The target was an anti-sigma-factor from Gammaproteobacteria: MDIKRTITECGDLIVKLNGDFDALSVAEIRPDFEAITAEVQQQIILDLRQVGFIDSSGIGAIVFLYKRLKAEGRGLELTGARGQPKQLLELLRIHQVISIR

The starting binder was a nanobody of 119 residues: EVQLQESGGGLVQAGGSLRLSCAASGRTSSIKLMGWFRQAPGKEREFVAEIILNVGIRYYADSVKGRFTISRDNAKNTVYLQMNSLKPEDTAVYYCAAITVSDDLSLYWGQGTQVTVSS

Structure prediction before any mutation:
Amino acid sequence: MDIKRTITECGDLIVKLNGDFDALSVAEIRPDFEAITAEVQQQIILDLRQVGFIDSSGIGAIVFLYKRLKAEGRGLELTGARGQPKQLLELLRIHQVISIR
Amino acid sequence: EVQLQESGGGLVQAGGSLRLSCAASGRTSSIKLMGWFRQAPGKEREFVAEIILNVGIRYYADSVKGRFTISRDNAKNTVYLQMNSLKPEDTAVYYCAAITVSDDLSLYWGQGTQVTVSS
Repeated sequence: MDIKRTITECGDLIVKLNGDFDALSVAEIRPDFEAITAEVQQQIILDLRQVGFIDSSGIGAIVFLYKRLKAEGRGLELTGARGQPKQLLELLRIHQVISIR
Repeated sequence: EVQLQESGGGLVQAGGSLRLSCAASGRTSSIKLMGWFRQAPGKEREFVAEIILNVGIRYYADSVKGRFTISRDNAKNTVYLQMNSLKPEDTAVYYCAAITVSDDLSLYWGQGTQVTVSS
């Protein structure tokens, strides 16, 4: 899984994921997510447009990021989901807890 | 809080079958997703199968499609993994996972059950 980071003019962090968001990729990107929790951006946008599949470990990684950011008063938003990731997020009603655009 | 307890692991010959069970207890009404992962020695934990409890939609890893079936018993808050045509490469500790969705989100893991497939 590839991860790309961009800081917007407003200081928001956009994190683009490319590939399947499964147990193997979660282990690979865990250091990147931990680094994000130690940084200063107040709003994090996780872009799922290029994610083809997500399992419960991928959901768990999103939950880890969300909870760590929330504890610091920082926000997480999910965007761009399509296909199976979009269907899974909708069926689990993740929008009731984490903002989705 | 949710507790997950796996059972049904063991030693089986290649080509054989096993059925794993994962019983959920505690605040089970918020569970939306349950599934199975596995971890072989020296490897990362990998996805095996999941079921979305309210609609019954199932997902499988490519390596187990056609051989493994995930199912549920809503009356007992239990999911099962029927493993047929087992291969030595299926040898691993199998973990149950659950996602709860309420006013917050949580991922829960079981303790694991060993499956060993001999050649």

The site was mostly helical. A target loop carrying Phe53 and Asp55 led into a helix presenting Ser56, Ile59, Gly60, Val63 and Lys67, beside a hydrophobic stretch formed by Leu88, Leu91, Leu92, Ile94 and Val97. The binder laid its framework residues Phe37 and Phe47 against the loop, hydrogen-bonded to target Ser56 through Glu50 of CDR2, and covered the hydrophobic surface with side chains from all three CDRs.

Residues are numbered sequentially along each chain, without an antibody scheme. All structures and outcomes here were computed, and none came from an experiment. Each trial was built on the best design so far, called the reference, and compared with it.

The first trial combined I52L, Y59I, I99F and L105I, and the binder was now predicted to bind far less readily. In CDR2, Ile52 had rested on target Leu88 and Leu91, and Tyr59 on target Phe53 and Gln84. In CDR3, Ile99 had met target Ser56 and Ile59, while Leu105 lay against target Val63, Ile94, Val97 and Ile98. All the new side chains were hydrophobic, yet the variant could not be placed reliably, and no single replacement could be blamed.

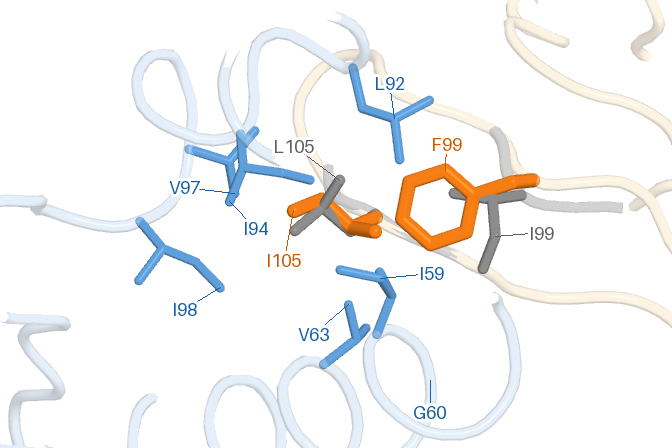
L105I and I99F, with old side chains in gray, new ones in orange, and target residues including Ile59, Val63, Ile94 and Val97 in blue. Each close-up shows one of several predicted models, with close polar atoms joined by dashes; the text counts only contacts that most of the models share.

K32Q, in CDR1, was computed to disfavor binding. Binder Lys32 had only grazed target Leu92, and glutamine grazed both Leu91 and Leu92. Binder Ile99 lost its packing against target Ser56, so the cost may have been indirect.

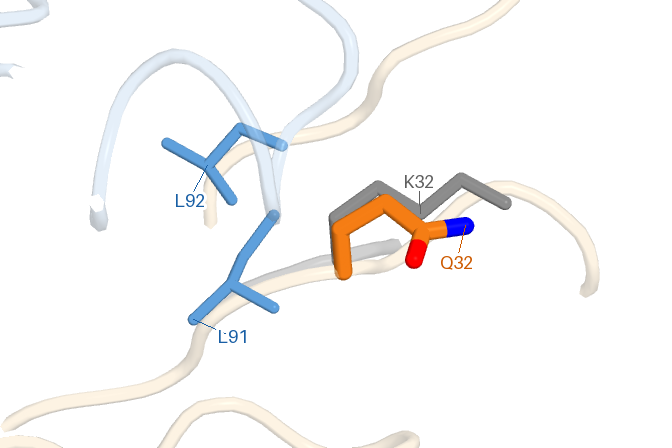
K32Q beside target Leu91 and Leu92.

The binder bearing K32L fell far below the reference in predicted binding. Leucine might seem a natural partner for target Leu92, but no dependable complex emerged. The lysine's marginal contact did not explain so large a loss.

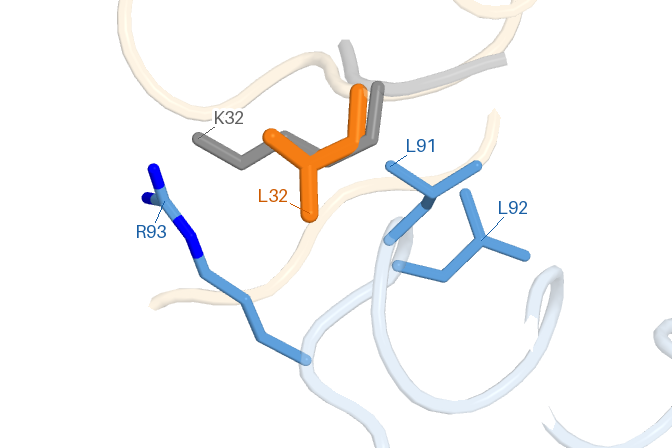
K32L near target Leu91, Leu92 and Arg93.

In the model, K32Q, I57T, L105V and S106D together appeared to leave the binder better at binding. Binder Val105 kept the packing on target Val63, Ile94 and Val97 and the backbone hydrogen bond to Lys67, giving up Ile98. At binder position 106, aspartate turned a hydrogen bond with that lysine into a salt bridge. Binder residues 32 and 57 stayed peripheral, and Tyr59 came away from target Phe53. The CDR3 pair seemed the likelier source of the gain, though this trial could not separate them. All four replacements entered the reference.

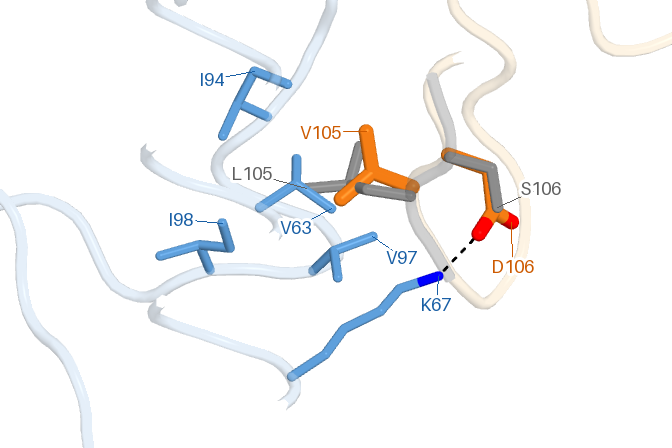
L105V and S106D with target Val63, Lys67, Ile94, Val97 and Ile98.

With V101L, D103T, D104E and D106Y in CDR3, the binder was expected to bind less readily. Leu101 gained packing on target Arg93 and Val97, and Thr103 stayed at the fringe. However, binder Asp104 and Asp106 had both paired with target Lys67. Now the glutamate turned to target Lys70 and the tyrosine merely lay against Lys67, whose loss of charged partners may have outweighed the added packing.

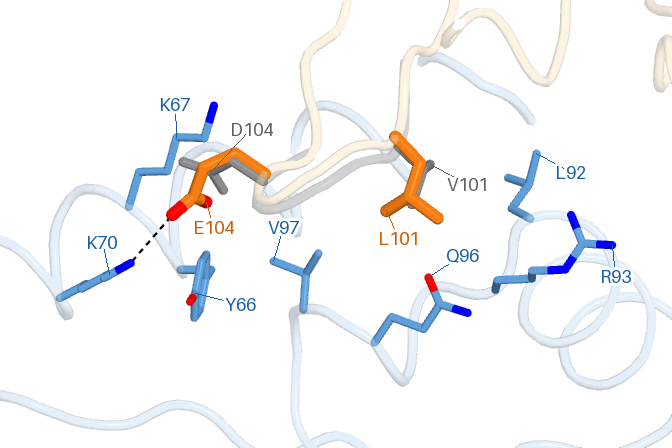
V101L and D104E with target residues including Lys67, Lys70, Arg93 and Val97.

D104S, in the same loop, was predicted to favor binding. It traded a salt bridge with target Lys67 for a faint contact with Val97, while binder Leu107 gained packing on target Ser56. Since binder Asp106 already paired with the lysine, a second carboxylate may have been unnecessary, and removing it perhaps let the loop settle. Ser104 was carried forward.

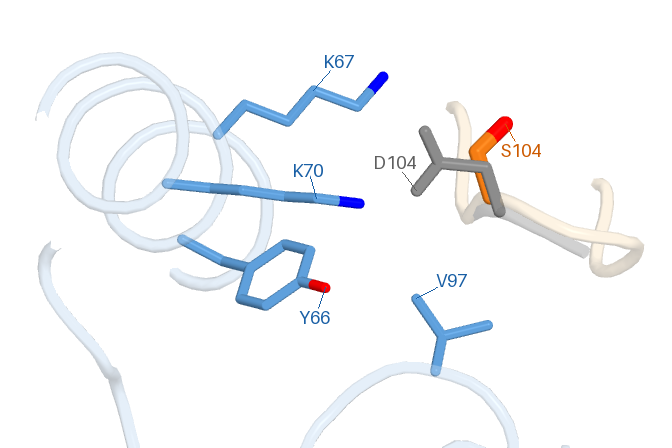
D104S near target Tyr66, Lys67, Lys70 and Val97.

The design carrying L33W, Y59F, S104V and D106Y greatly underperformed the reference in the prediction. It had no trustworthy pose, leaving only the old contacts to reason from. Tryptophan added bulk where binder Leu33 had met target Leu92, phenylalanine lacked the hydroxyl of Tyr59, which had hydrogen-bonded to target Gln87, and Tyr106 could not keep the salt bridge to target Lys67. Any of these might have contributed.

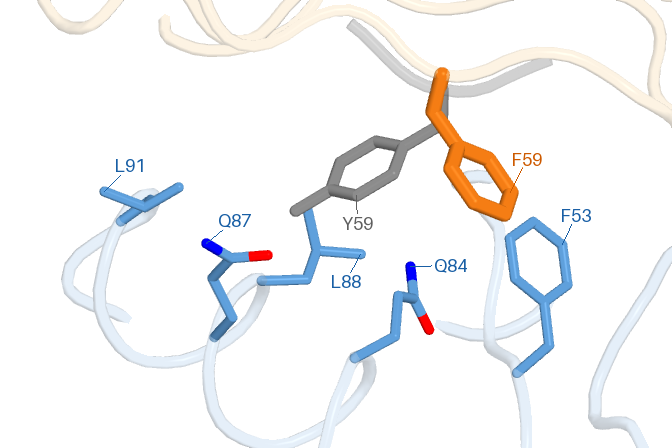
Y59F, laid onto the reference pose, with target Phe53, Gln84, Gln87, Leu88 and Leu91.

As modelled, V105L appeared to make the binder much worse at binding. The restored leucine reached target Ile98 again and kept the valine's other contacts, but binder Leu107 lost its packing on target Ser56. The longer side chain may have propped the loop away from the helix. In this background, at least, valine was preferred despite touching less of the target.

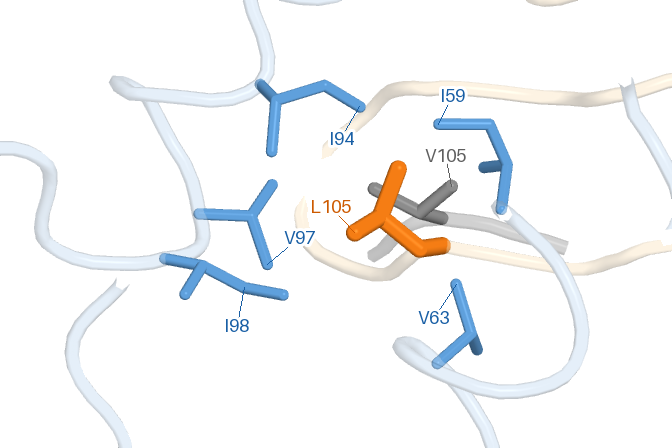
V105L against target Ile59, Val63, Ile94, Val97 and Ile98.

Given V105P, the binder was computed to bind less readily. Proline retained the backbone hydrogen bond to target Lys67 but exchanged Ile94 for Tyr66. Binder Leu33 and Val101 gained contacts, whereas Glu50 lost packing on target Asp55 and Ser56, and Leu107 also withdrew from that serine. The constrained backbone probably shifted how the binder sat.

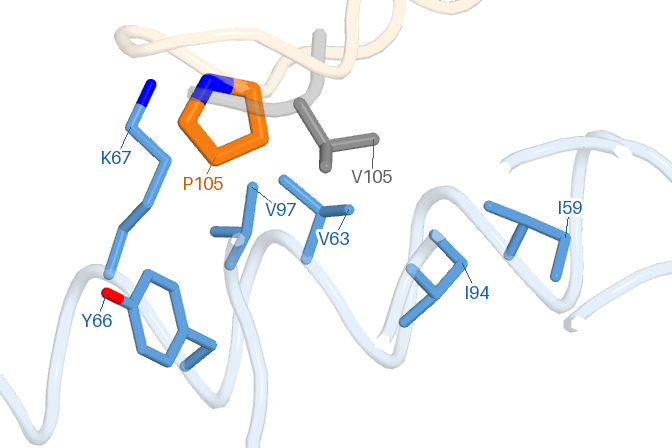
V105P with target residues including Val63, Tyr66, Lys67 and Ile94.

I52W, within CDR2, strongly disfavored predicted binding. The indole kept target Leu88 and Leu91 and extended to Gln84 and Gln87. Meanwhile binder Glu50 lost a hydrogen bond and packing to target Ser56, and binder Leu33 ceded target Leu92 to CDR3's Ile99 and Val101. The large ring seemed to win its contacts at its neighbors' expense.

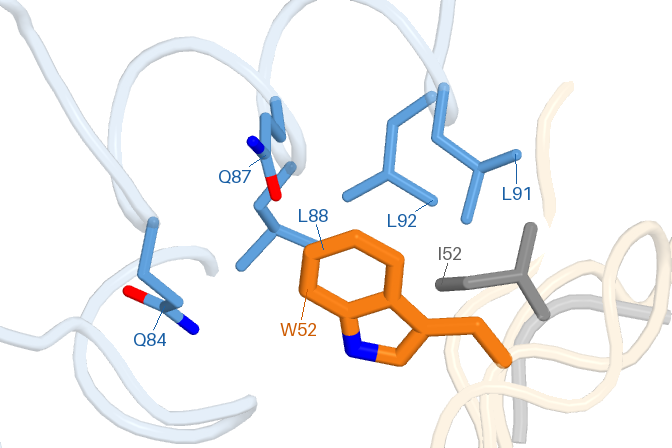
I52W against target Gln84, Gln87, Leu88, Leu91 and Leu92.

The binder bearing E50K was predicted to perform far worse than the reference. Glu50 had packed against target Asp55 and Ser56, hydrogen-bonding to both the serine's backbone and its side chain. Lysine's ammonium group cannot accept hydrogen bonds, which may be why no reliable complex was found, even with an aspartate nearby.

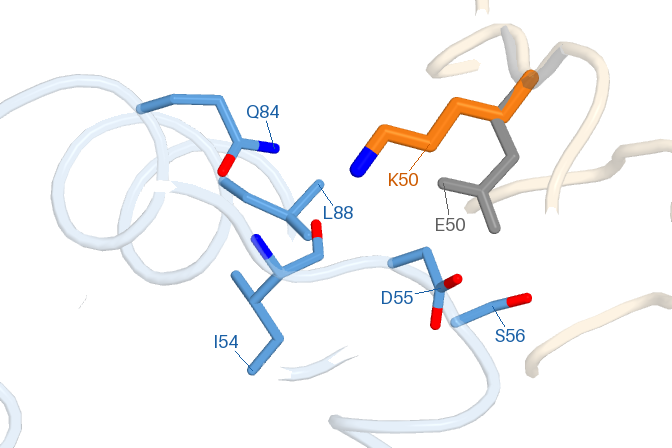
E50K, laid onto the reference pose, near target Ile54, Asp55 and Ser56.

In the model, S102D left the binder about as good at binding as before. Serine and aspartate alike only brushed target Val97, so the added charge apparently had little to act on. The reference stayed unchanged.

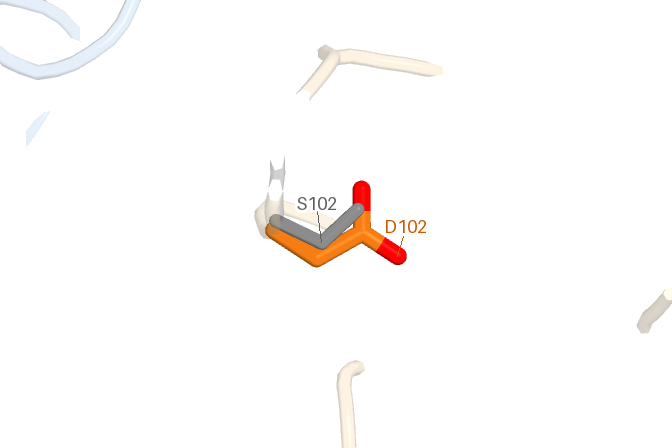
S102D, with no target residue close enough to be drawn.

With N54S, T57L, S104D and L107D, the binder was expected to bind much less readily. Binder residue 54 remained marginal, and residue 57 loosened its contact with target Leu91. Asp104 formed salt bridges to target Lys67 and Lys70, while Val105 shifted from target Ile94 to Tyr66 and Ile98. Asp107 stayed against target Gly60 but, like binder Ile99, lost target Ser56. A carboxylate pressed against a helix without a partner was a plausible cost, though it was never tested alone.

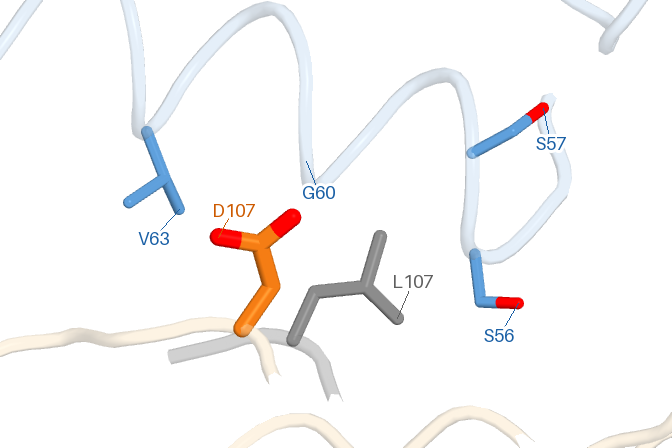
L107D beside target Ser56, Ser57, Gly60 and Val63.

I99D, in CDR3, was computed to disfavor binding heavily. The isoleucine had covered target Ser56 and Ile59, and the variant could not be positioned with confidence. Aspartate presumably removed that packing and put a charge where it would be poorly solvated.

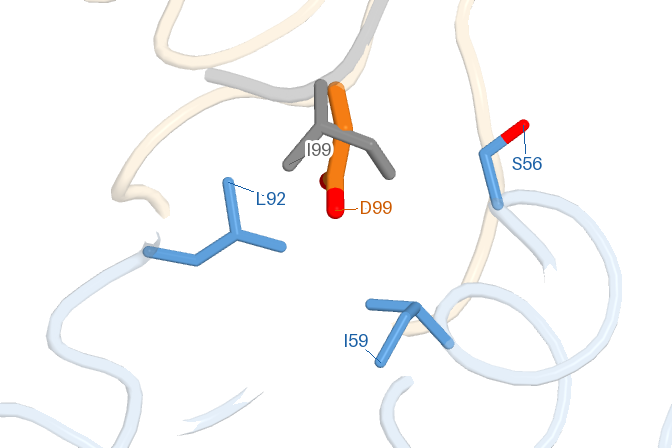
I99D, laid onto the reference pose, with target Ser56, Ile59 and Leu92.

The binder carrying I52M roughly matched the reference in predicted binding. Methionine lay on the same target residues, Leu88 and Leu91, and binder Gln32 and Leu33 picked up target Leu92 and Leu88 respectively, without evident benefit. A flexible hydrophobic chain of similar volume seemed to be tolerated, but it was not kept.

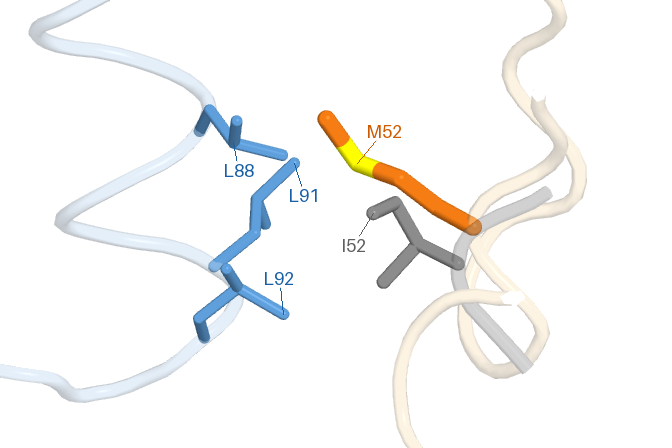
I52M against target Leu88, Leu91 and Leu92.

As modelled, E50R, V101I, D103Y and L107K appeared to leave the binder far worse at binding. No credible pose remained. Binder residues 101 and 103 had hardly engaged the target, so suspicion fell on the loss of Glu50's hydrogen bonds, consistent with E50K, and on the charge introduced where Leu107 had covered target Ser56 and Gly60.

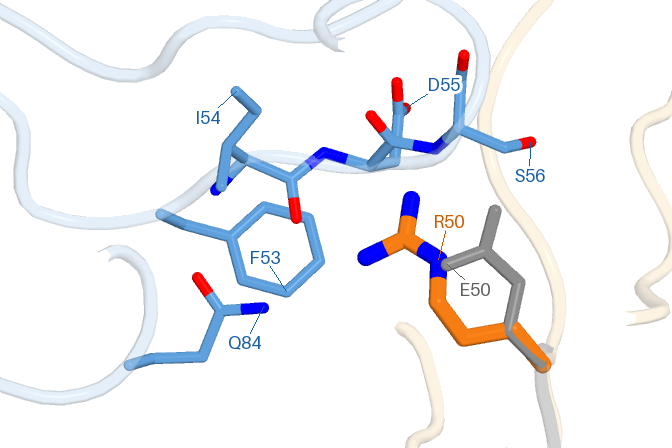
E50R, laid onto the reference pose, near target Phe53, Asp55, Ser56 and Gln84.

With D103Q, the binder was predicted to bind much as before. Either side chain only skimmed target Val97, and although binder Glu50 lost packing on target Ser56, its hydrogen bonds survived. The replacement was not carried forward.

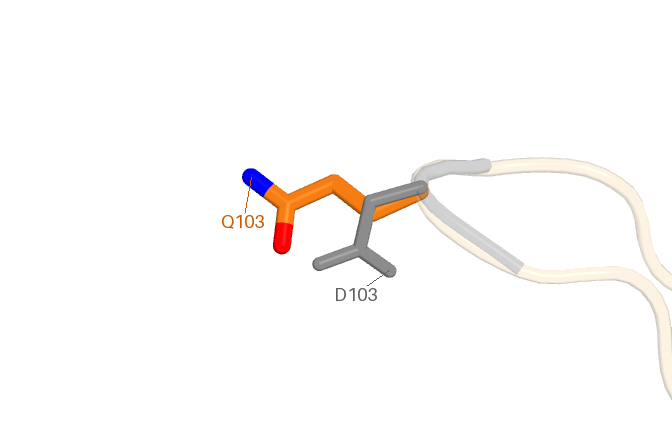
D103Q, with no target residue near enough to appear.

I52V, in CDR2, was computed to favor binding. Valine kept target Leu91 and released Leu88, which binder Leu33 and Tyr59 then took up, with Leu33 also reaching target Ser56. Since methionine had been neutral and tryptophan very costly, the smaller side chain probably allowed its neighbors to close in. This design became the reference.

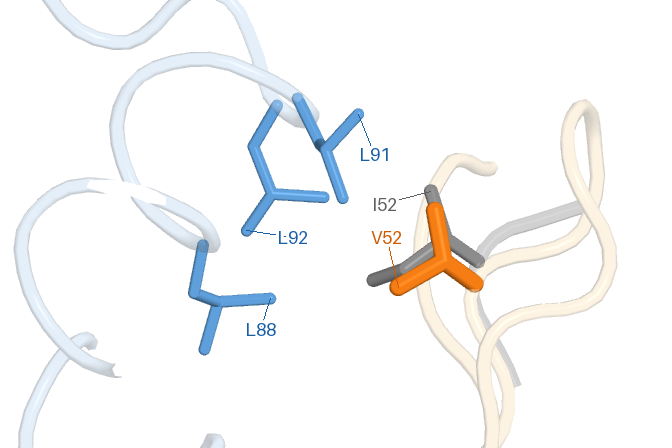
I52V beside target Leu88, Leu91 and Leu92.

That design was the best overall, carrying K32Q, I52V, I57T, D104S, L105V and S106D, and it was predicted to bind far better than the start, with a confidently modelled interface. Its sequence was: EVQLQESGGGLVQAGGSLRLSCAASGRTSSIQLMGWFRQAPGKEREFVAEIVLNVGTRYYADSVKGRFTISRDNAKNTVYLQMNSLKPEDTAVYYCAAITVSDSVDLYWGQGTQVTVSS

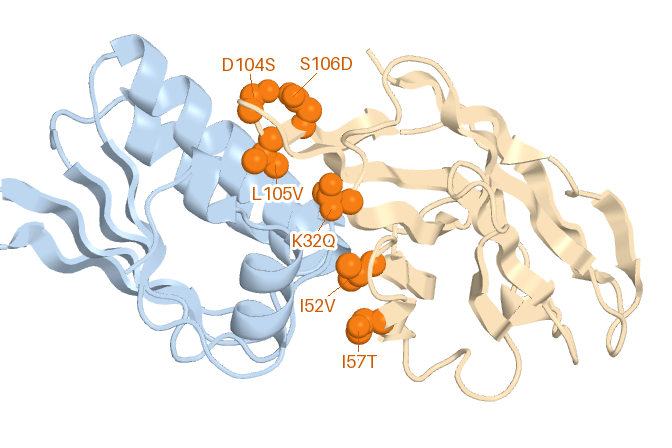
The final complex, with the target in pale blue, the binder in pale orange, and side chains that differ from the start as orange spheres.

Against this target, the predictions favored a polar anchor surrounded by modestly sized hydrophobic side chains. The anchor was binder Glu50, hydrogen-bonded to target Ser56, with binder Leu33, Ile99 and Leu107 packed around the same serine. The binder's aromatic Phe37, Phe47 and Tyr59 covered the region around target Phe53 and Asp55, although the phenylalanines were never varied. Valine did best at binder position 52, against target Leu91, and at 105, against target Val63, Ile94 and Val97. Binder Asp106 gave target Lys67 a charged partner, though its contribution was never isolated, and beside it serine was preferred to another aspartate at 104. Binder positions 102 and 103 tolerated the polar replacements tried singly.

The predictions argued against a positive charge at binder position 50, aspartate at 99, leucine at 32 and, less certainly, any charge at 107. They also disfavored tryptophan at 52 and leucine or proline at 105, each of which reached new target residues while loosening the binder's modelled contacts around target Ser56.